The target was a GGDEF domain-containing protein from Chromobacteriaceae.

Target sequence: MRSSDSRRQRESQLFHLANHDRLTGLANRNLFYDRLQHAITRLDRSGKRLGLLFLDLDRFKPVNDTYGHVVGDRVLQLIAARIRDVIRNEDTVARIGGDEFVILMEDIESNREADKVAARLKQAIQMPYQVDQHRVLVGVSIGIAYYPEDGLLIDELLAVADRKMYGNKQSPSRHSEIVD

Starting antibody Fv, numbered sequentially along each chain: VH: QVQLVQSGAEVKKPGASVKVSCKASGYTFTKYLISWVRQAPGQGIEWMGWIKPANGVANYAQKVQGRVTMTTDRSTSTAYMDLRSLRSDDTAVYYCARVTANYYNDTDEEYLRVVWGQGTTVTVSS VL: DVVMTQSPLSLPVTLGQPASISCRSSQSLLSVFGNIALNWFQQRPGQSPRRLIYKASTRESGVPDRFSGSGSGTDFTLKISRVEAEDVGFYYCMQDLLSPVTFGGGTKVEIK

Predicted starting complex, target first:
């Protein structure tokens, strides 16, 4: 019969593995969706707003192709750290794909707050990364959806943010570079 | 038992307004959306909008934006759709439906089930 | 707006035989988190619509096994494995990924 302390530790480890990205320590897709669902339920009662930010790294595959996944993985970890420095503690950030991040900003007073955070994120993420002897530049495309203006359903909000991000990615501007 | 009961048929002249009611029973009114659609005679189904009773916020189809107002009364578990400046092409059967706000990872079959009102015929004639 | 195109518009069928209805969307209905926002509705003569299928392939509670949905991306199919007399009516596909919610034009199923 296992002790209650050992069982609690194993259950906590399983919860963490099931809900977090192993590389960055950020929330994964499942935890993010759960957080978004809870946030909307609370906002329905309070009447406050939320902002949903989708981030896609511009042309990140060449960084992996040129320097290998060890360097690419280090850059992703540094990106995650910069995102954490920009957002509030109550905000949620998740990595939902190899080069895709999503941010939930709860209880914002105005859509302008989300716009300001998006601008700060773009600036921070696009600053150079030093990994061993490599100086790496990474661009980012950001799309923003606002609750409730952009939809009442979670999947619609996500679809709006994703499509806005994709529209911004179609811009001829390219920010990811490999500098050796 | 989950049920949506709509108000009776209406005959209106062009330029008038109509307000259709949809009384919900048998479930927690604030846990779902109320969707409104219409179906003109011999035609397909057209979405008009939906409202979230929990916070009173509605989204409208752009085609009817500015002419429609959707509201709810939580104390009576009733949704309303008010369509103004009626035209002859607004002649249709109007339906309310209870729809789930969140599909992802939900496995409760009753929570996910869509329930329809019986329909309200609105005739707009000059 | 997401355009939903159904075919055929009219589908005469023989009792006990299979029937198939196609629906195509003007853009992908795959949500960010992997759900497919494609629904199928049945409307029997003189009745309210009834949802048969959601998430492209999941049968709603109480819908007979003879109804099945398939497809992904932009191309979807509703199948009735053996048509019964009660299956007469109109069938609509519908997307609810992006507002406005849009329906296909409908398919009339009737017995020969």
């Amino acid at each position: 019969m296992r002790s209650s302390d050992s069982r609690r530790q194993r259950e906590s480890q399983l919860f963490h593995l099931a809900n977090h990205d192993r590389l960055t320590g950020l929330a994964n897709r499942n935890l993010f969706y759960d957080r978004l669902q809870h946030a909307i339920t609370r906002l329905d009662r309070s009447g406050k707003r939320l902002g949903l930010l989708f981030l896609d790294l511009d042309r990140f595959k060449p960084v992996n192709d040129t320097y290998g996944h060890v360097v690419g993985d280090r850059v992703l970890q540094l990106i995650a750290a910069r995102i954490r420095d920009v957002i509030r503690n109550e905000d949620t950030v998740a990595r939902i794909g190899g080069d895709e991040f999503v941010i939930l900003m709860e209880d914002i007073e105005s859509n302008r707050e989300a716009d300001k955070v998006a601008a700060r994120l773009k600036q921070a993420i696009q600053m150079p990364y030093q990994v061993d002897q490599h100086r790496v530049l990474v661009g980012v495309s950001i799309g923003i959806a606002y609750y409730p203006e952009d939809g009442l359903l979670i999947d619609e909000l996500l679809a709006v943010a994703d499509r806005k991000m994709y529209g911004n990615k179609q811009s001829p501007s390219r920010h990811s570079e490999i500098v050796d | 038992q989950v049920q949506l009961v709509q108000s009776g048929a209406e005959v209106k002249k062009p330029g008038a307004s109509v307000k259709v009611s949809c009384k919900a029973s048998g479930y927690t009114f604030t846990k779902y959306l109320i969707s409104w659609v219409r179906q003109a005679p011999g035609q397909g189904i057209e979405w008009m909008g939906w409202i979230k009773p929990a916070n009173g916020v509605a989204n409208y189809a752009q085609k009817v934006q500015g002419r429609v107002t959707m509201t709810t009364d939580r104390s009576t578990s009733t949704a309303y759709m008010d369509l103004r400046s009626l035209r002859s092409d607004d002649t249709a059967v109007y339906y309310c439906a209870r729809v789930t706000a969140n599909y992802y990872n939900d496995t409760d079959e009753e929570y996910l089930r869509v329930v329809w009102g019986q329909g309200t015929t609105v005739t707009v004639s000059s | 707006d997401v355009v939903m195109t159904q075919s055929p518009l009219s589908l005469p069928v023989t009792l006990g035989q299979p029937a198939s209805i196609s629906c195509r969307s003007s853009q992908s209905l795959l949500s960010v988190f992997g759900n497919i926002a494609l629904n199928w509705f049945q409307q029997r003569p003189g009745q309210s619509p009834r949802r048969l299928i959601y998430k492209a392939s999941t049968r709603e509670s109480g819908v007979p096994d003879r109804f099945s949905g398939s497809g992904s991306g932009t191309d979807f199919t509703l199948k009735i494995s053996r048509v019964e007399a009660e299956d007469v009516g109109f069938y609509y596909c519908m997307q609810d990924l992006l507002s406005p919610v849009t329906f296909g034009g409908g398919t009339k199923v009737e017995i020969k």

All structures and binding effects described here were computed, and none were measured.

## Mutant 1

The first substitution was VL S99→T, where the serine hydrogen-bonded to target E156 through backbone and side chain. It was predicted to boost binding and became the running best. Threonine kept those bonds and also packed against E156, probably through its extra methyl group.

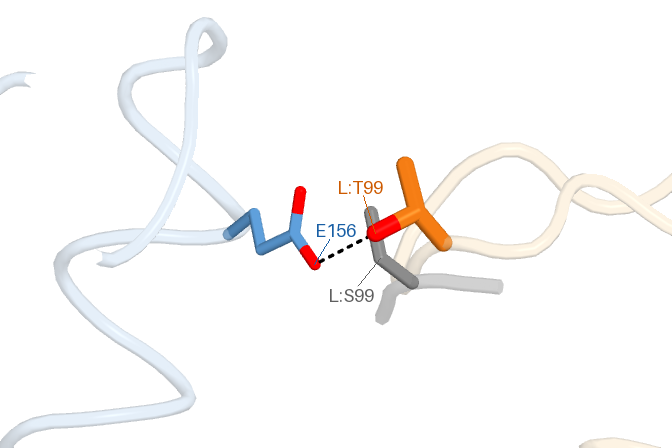
VL S99→T beside target E156, with the old side chain gray, the new one orange and target residues blue, as in all close-ups. Each close-up shows one of several predicted models, with close polar atoms joined by dashes; the description keeps to bonds found in a majority of the models.

## Mutant 2

This mutant combined VH T100→V + VH Y104→F + VL N35→H + VL L98→V. VH Y104 had rested on target Y33, while the others only grazed the target. The modelled interaction got much weaker. Contacts hardly changed and did not explain the drop.

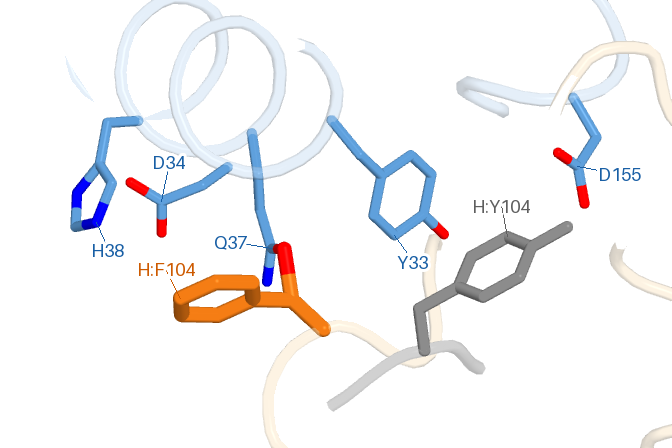
VH Y104→F near target Y33, D34 and Q37.

## Mutant 3

VH L33→F + VH A54→H replaced residues lying against target L153 and D44, respectively. Predicted binding fell sharply. No reliable pose emerged, so crowding by the larger rings was only a possible explanation.

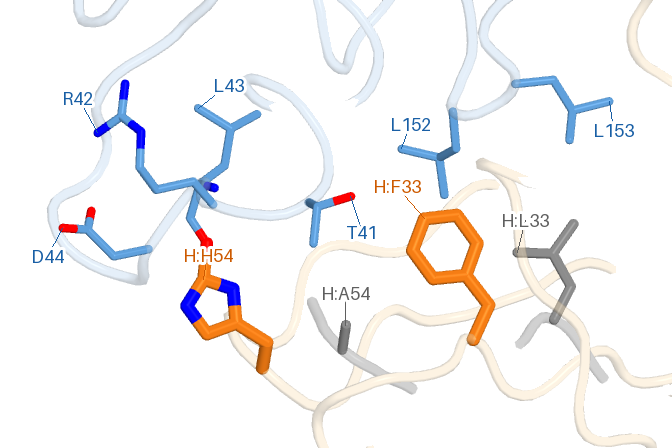
VH L33→F + VH A54→H near target D44, L152 and L153.

## Mutant 4

In VH V57→T + VL G34→I, the valine had touched target P148 and L152, and the glycine had no stable contact. The pair was predicted to diminish binding. Isoleucine reached target R29, but threonine lost P148 and may have suited this nonpolar patch poorly.

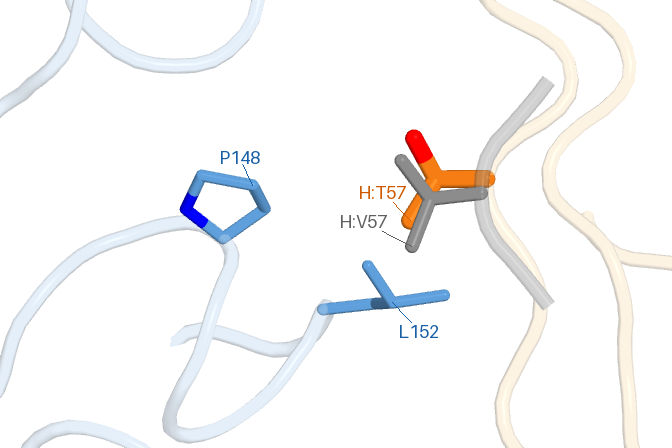
VH V57→T beside target P148 and L152.

## Mutant 5

Next came VH N102→Q + VL D96→G + VL L97→A + VL L98→Q. VH N102 had contacted target Q37 and VL L97 target D155 and A159, while the others made glancing contacts. The modelled interaction weakened greatly. The complex could not be placed with confidence, though rewriting consecutive CDR-L3 residues may have unsettled that loop.

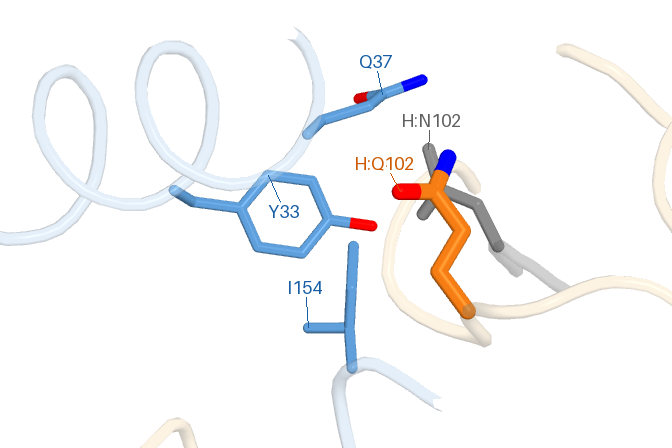
VH N102→Q near target Y33, Q37 and I154.

## Mutant 6

VH K52→E + VH A54→G + VH N55→K + VH A101→G mainly altered CDR-H2. The lysine had formed a salt bridge with target D44, the asparagine had hydrogen-bonded to D44 and Y147, and VH A54 had leaned on D44. VH A101 had skimmed target L153. A large loss of binding was predicted. Those polar links vanished, although VH K55 bonded to the backbone of target I40. Placing glutamate near the acidic D44 was probably unfavorable too.

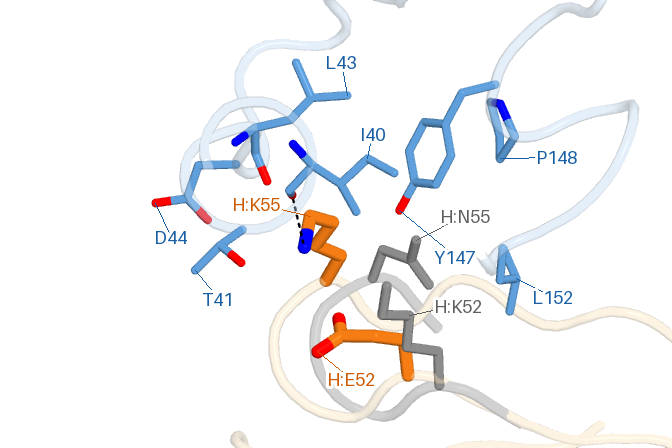
VH K52→E + VH N55→K near target I40, D44 and Y147.

## Mutant 7

The substitutions were VH L33→V + VH A54→S + VH T100→A + VH N102→Q. The old residues had met target L153, D44, L153 (faintly) and Q37, respectively. The modelled interaction got weaker. Serine gained a hydrogen bond to D44, but the shorter valine scarcely reached L153, and that lost packing may have mattered more.

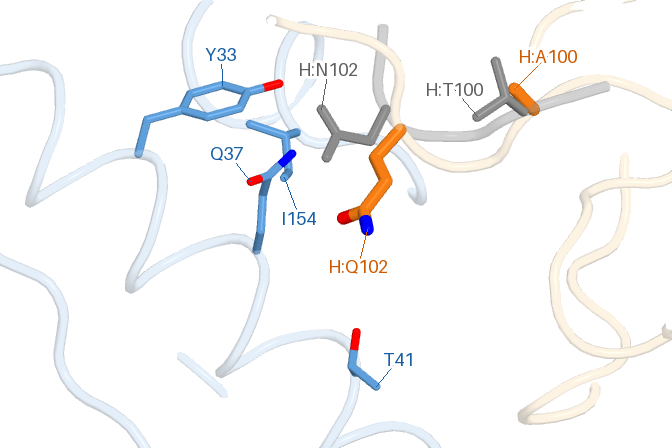
VH T100→A + VH N102→Q near target Q37 and I154.

## Mutant 8

VH N102→R + VL F33→Y changed an asparagine next to target Q37 and a phenylalanine nestled among target R29, Y33 and L158. This was predicted to diminish binding severely. Both new residues kept the same partners, leaving the cause unclear, although a hydroxyl in a partly nonpolar pocket could have been costly.

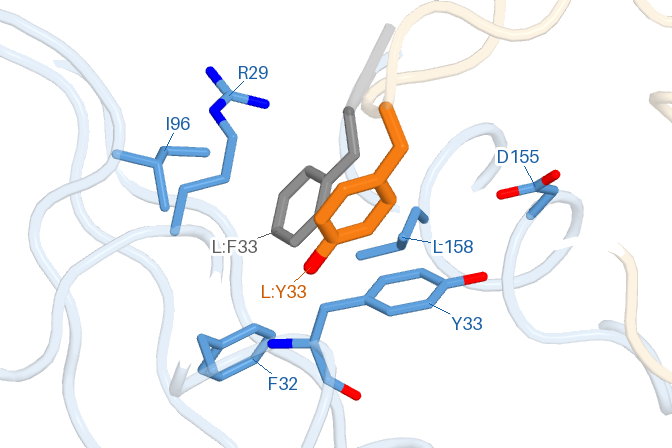
VL F33→Y among target R29, F32, Y33 and L158.

## Mutant 9

In VL V32→I + VL T99→S, the valine had packed against target F54 and L158, and the threonine had held target E156. The modelled interaction became far weaker. Isoleucine added contacts with target I96 and R29, while serine gave up the packing on E156. Undoing mutant 1 probably explained part of the loss, and isoleucine may have fitted too tightly.

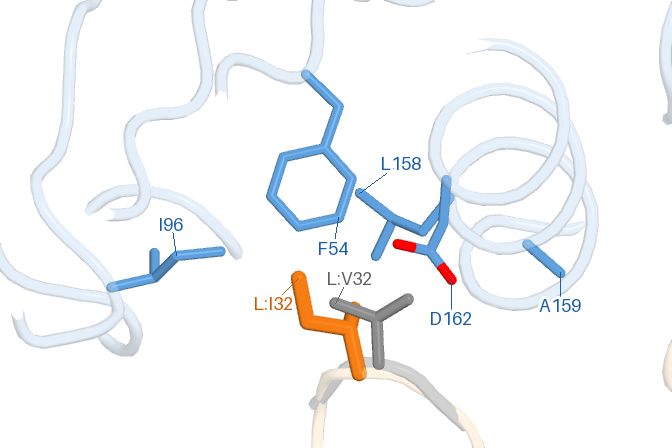
VL V32→I among target F54, I96 and L158.

## Mutant 10

VL S31→A + VL D96→L replaced a serine against target D155 and an aspartate that brushed target L153. Binding was predicted to improve, making this the running best. Alanine kept the D155 contact, and leucine settled onto L153. Trading a charge for a hydrophobic side chain beside a leucine plausibly helped, though neither substitution was tested alone.

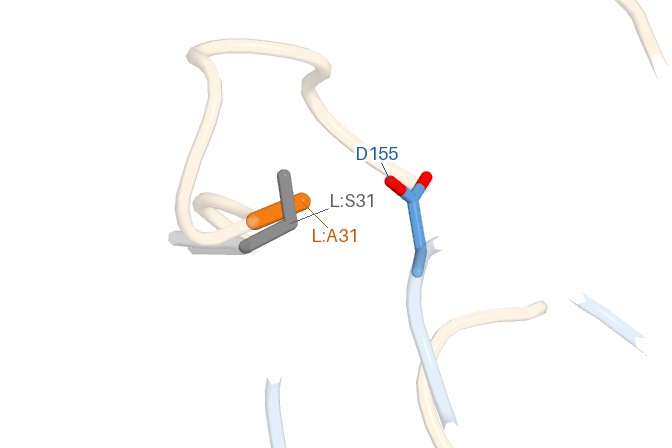
VL S31→A beside target D155.

## Mutant 11

With VH A54→N + VH Y103→S, the alanine had lain against target D44, and the tyrosine had lightly touched target Q37 and D155. Predicted binding declined. Asparagine stayed on D44, and serine only grazed target Y33. Nearby, VH N55 lost its hydrogen bond to D44 and VH K52 its packing on target L152, suggesting a disturbed CDR-H2.

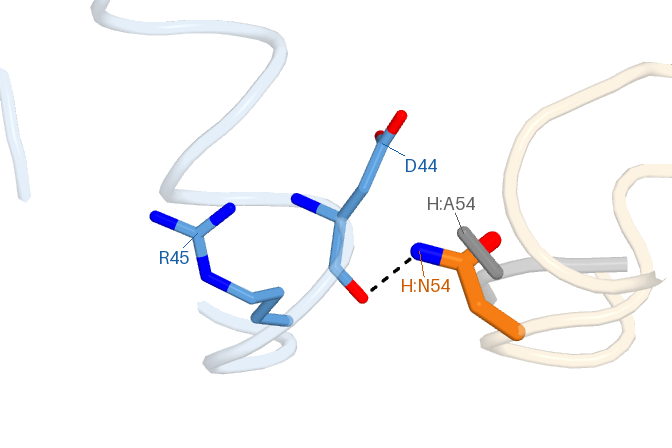
VH A54→N near target D44 and R45.

## Mutant 12

This mutant carried VH V57→A + VH A101→I + VH N102→G + VH Y103→S. The valine had covered target P148 and L152, while the CDR-H3 residues had only loose contacts around target Q37 and L152 to D155. The modelled interaction got stronger, and the mutant became the running best.

Isoleucine packed against target Q37, I40 and I154 and made a backbone hydrogen bond with I154. The backbone of VH S103 bonded to target Y33, while VH K52 left its salt bridge with D44 for target I40. Filling a largely hydrophobic site probably helped, perhaps with glycine letting the loop adjust, but the contributions could not be separated.

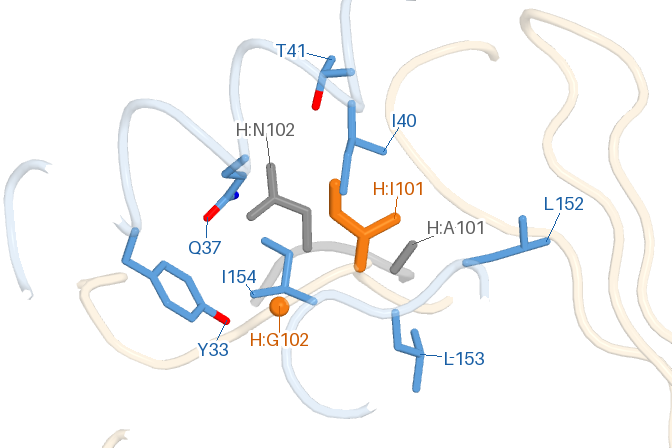
VH A101→I + VH N102→G near target Q37, I40 and I154.

## Mutant 13

VH Y104→L + VH N105→S replaced a tyrosine touching target R29, N30 and Y33 and an asparagine hydrogen-bonded to target N30 and D34. Predicted binding was essentially unchanged, and the running best stayed. Leucine retained only Y33, and serine had no lasting contact. The lost bonds may have been worth little, or been offset by a new one between VL N35 and target D155.

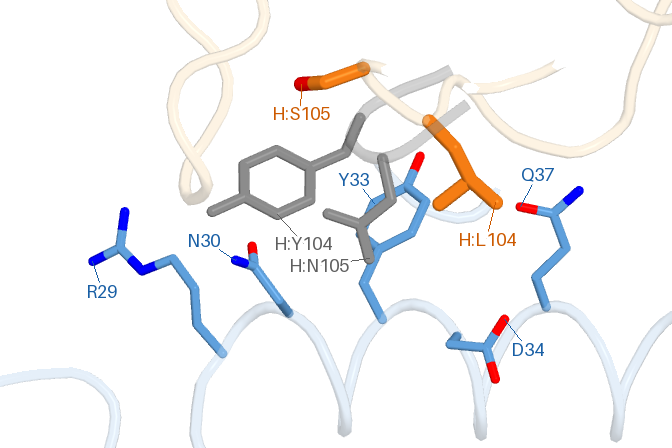
VH Y104→L + VH N105→S near target N30, Y33 and D34.

## Mutant 14

In VL L96→F + VL L98→M, the first leucine had sat on target L153, and the second had skirted target E156 and A159. The combination was predicted to diminish binding. Phenylalanine made only slight contact with L153, and VL T99 lost its packing on E156, suggesting that the new shapes fitted less well.

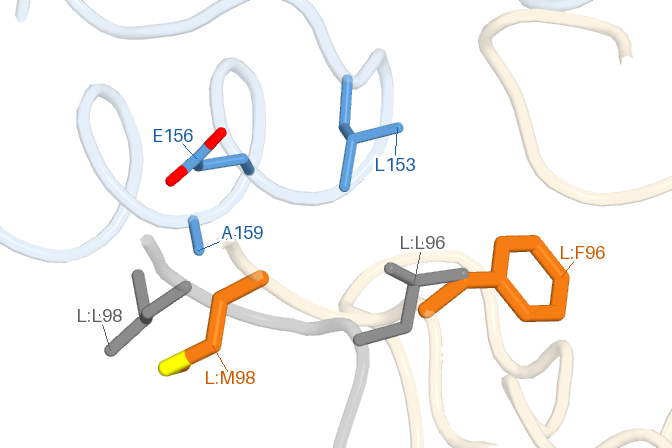
VL L96→F + VL L98→M near target L153, E156 and A159.

## Mutant 15

VL F33→I stood alone, replacing a ring that touched target R29, F32, Y33, I96 and L158. The modelled interaction weakened. Isoleucine lost F32 and I96, so the pocket apparently needed the ring's reach as well as its hydrophobicity.

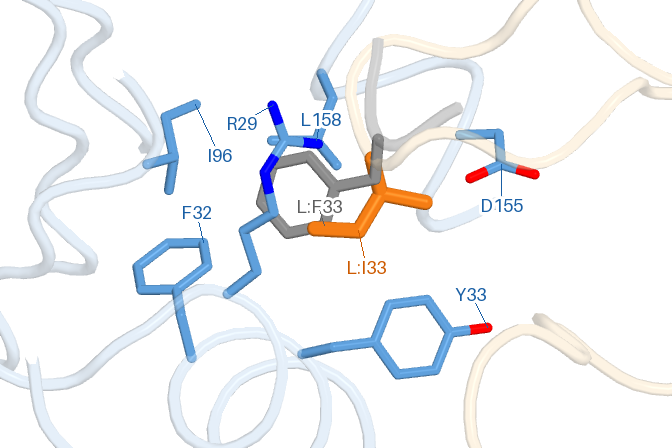
VL F33→I among target F32, Y33, I96 and L158.

## Mutant 16

Here the substitutions were VH N55→S + VH G102→P + VL F33→Y + VL G34→N. The asparagine had rested on target D44 and the phenylalanine in its pocket, while the glycines had little contact. Predicted binding dropped steeply. The pose shifted, and tyrosine lost most pocket contacts, hydrogen-bonding instead to the backbone of target Y33 and D34. As in mutant 8, the hydroxyl was a suspect, though proline could also have distorted CDR-H3.

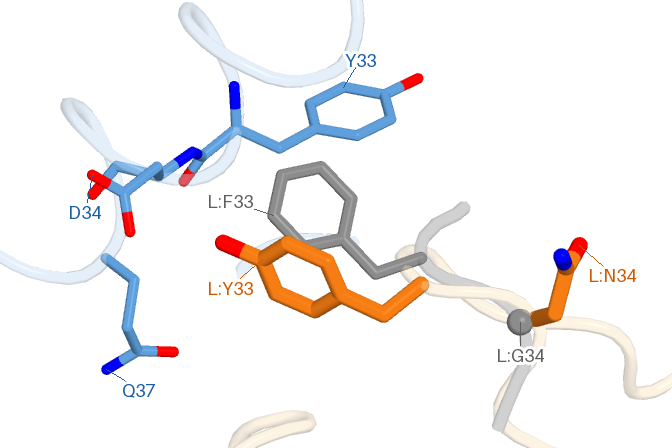
VL F33→Y + VL G34→N near target Y33, D34 and Q37, with the old binder laid onto the new pose.

## Mutant 17

In VH K52→N + VH A54→N, the lysine had bonded to the backbone of target I40 and L43 and packed against I40 and Y147. The alanine had hardly touched target L43 to R45. The pair was predicted to boost binding and became the running best.

VH N52 hydrogen-bonded to Y147 and VH N54 to the backbone of target T41 and L43, while VH P53 and VH T72 gained bonds to R45. VH A54→N had also appeared in the weaker mutant 11, so its value probably depended on its surroundings, perhaps on the shorter neighbor at VH 52.

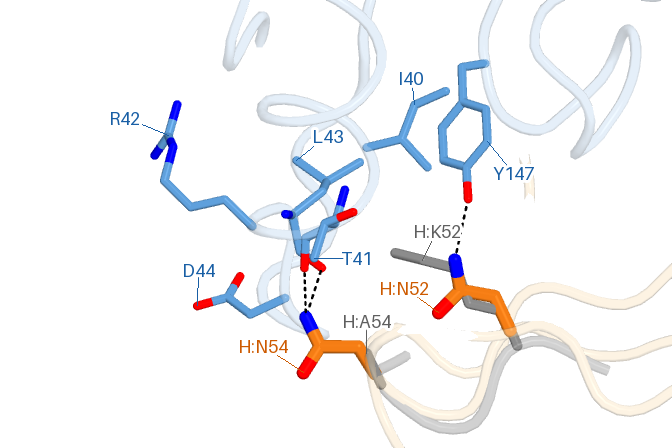
VH K52→N + VH A54→N near target T41, L43 and Y147.

## What the predictions favor

The best design overall was mutant 17, which also carried the substitutions of mutants 1, 10 and 12. It was predicted to bind far better than the start, with a confidently modelled interface.

Final sequence: VH: QVQLVQSGAEVKKPGASVKVSCKASGYTFTKYLISWVRQAPGQGIEWMGWINPNNGAANYAQKVQGRVTMTTDRSTSTAYMDLRSLRSDDTAVYYCARVTIGSYNDTDEEYLRVVWGQGTTVTVSS VL: DVVMTQSPLSLPVTLGQPASISCRSSQSLLAVFGNIALNWFQQRPGQSPRRLIYKASTRESGVPDRFSGSGSGTDFTLKISRVEAEDVGFYYCMQLLLTPVTFGGGTKVEIK

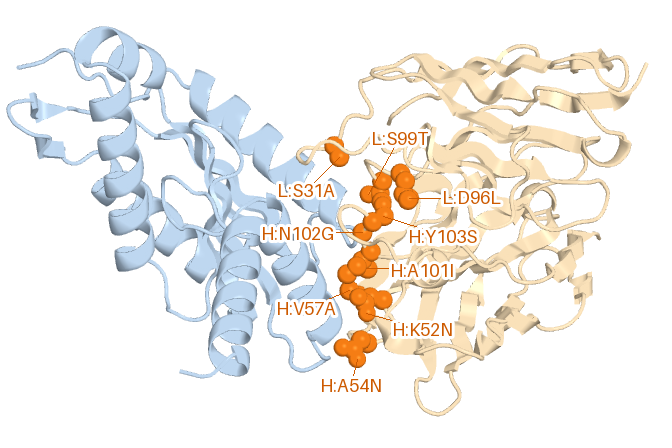
The final complex, with the target pale blue, the binder pale orange and side chains that differ from the start as orange spheres.

The predictions favored well-fitted hydrophobic side chains at the core: VL F33 among target F32, Y33, I96 and L158, VL V32 on F54 and L158, and VH I101 against I40 and I154. Target L152 and L153 were covered by VH L33, VH W50 and VL L96. Around these, the predictions favored neutral hydrogen-bonding residues, with VL T99 at target E156 and asparagines at VH 52, 54 and 55 facing target T41 to D44 and Y147. The salt bridge to D44 and the hydrogen bonds of VH Y104 and VH N105 appeared dispensable.

The clearest thing to avoid was isoleucine in place of the VL F33 ring. Tyrosine there, glutamate at VH 52, and resizing VH L33, VL V32 or VL L96 also accompanied weaker predicted binding, though only in combination with other substitutions.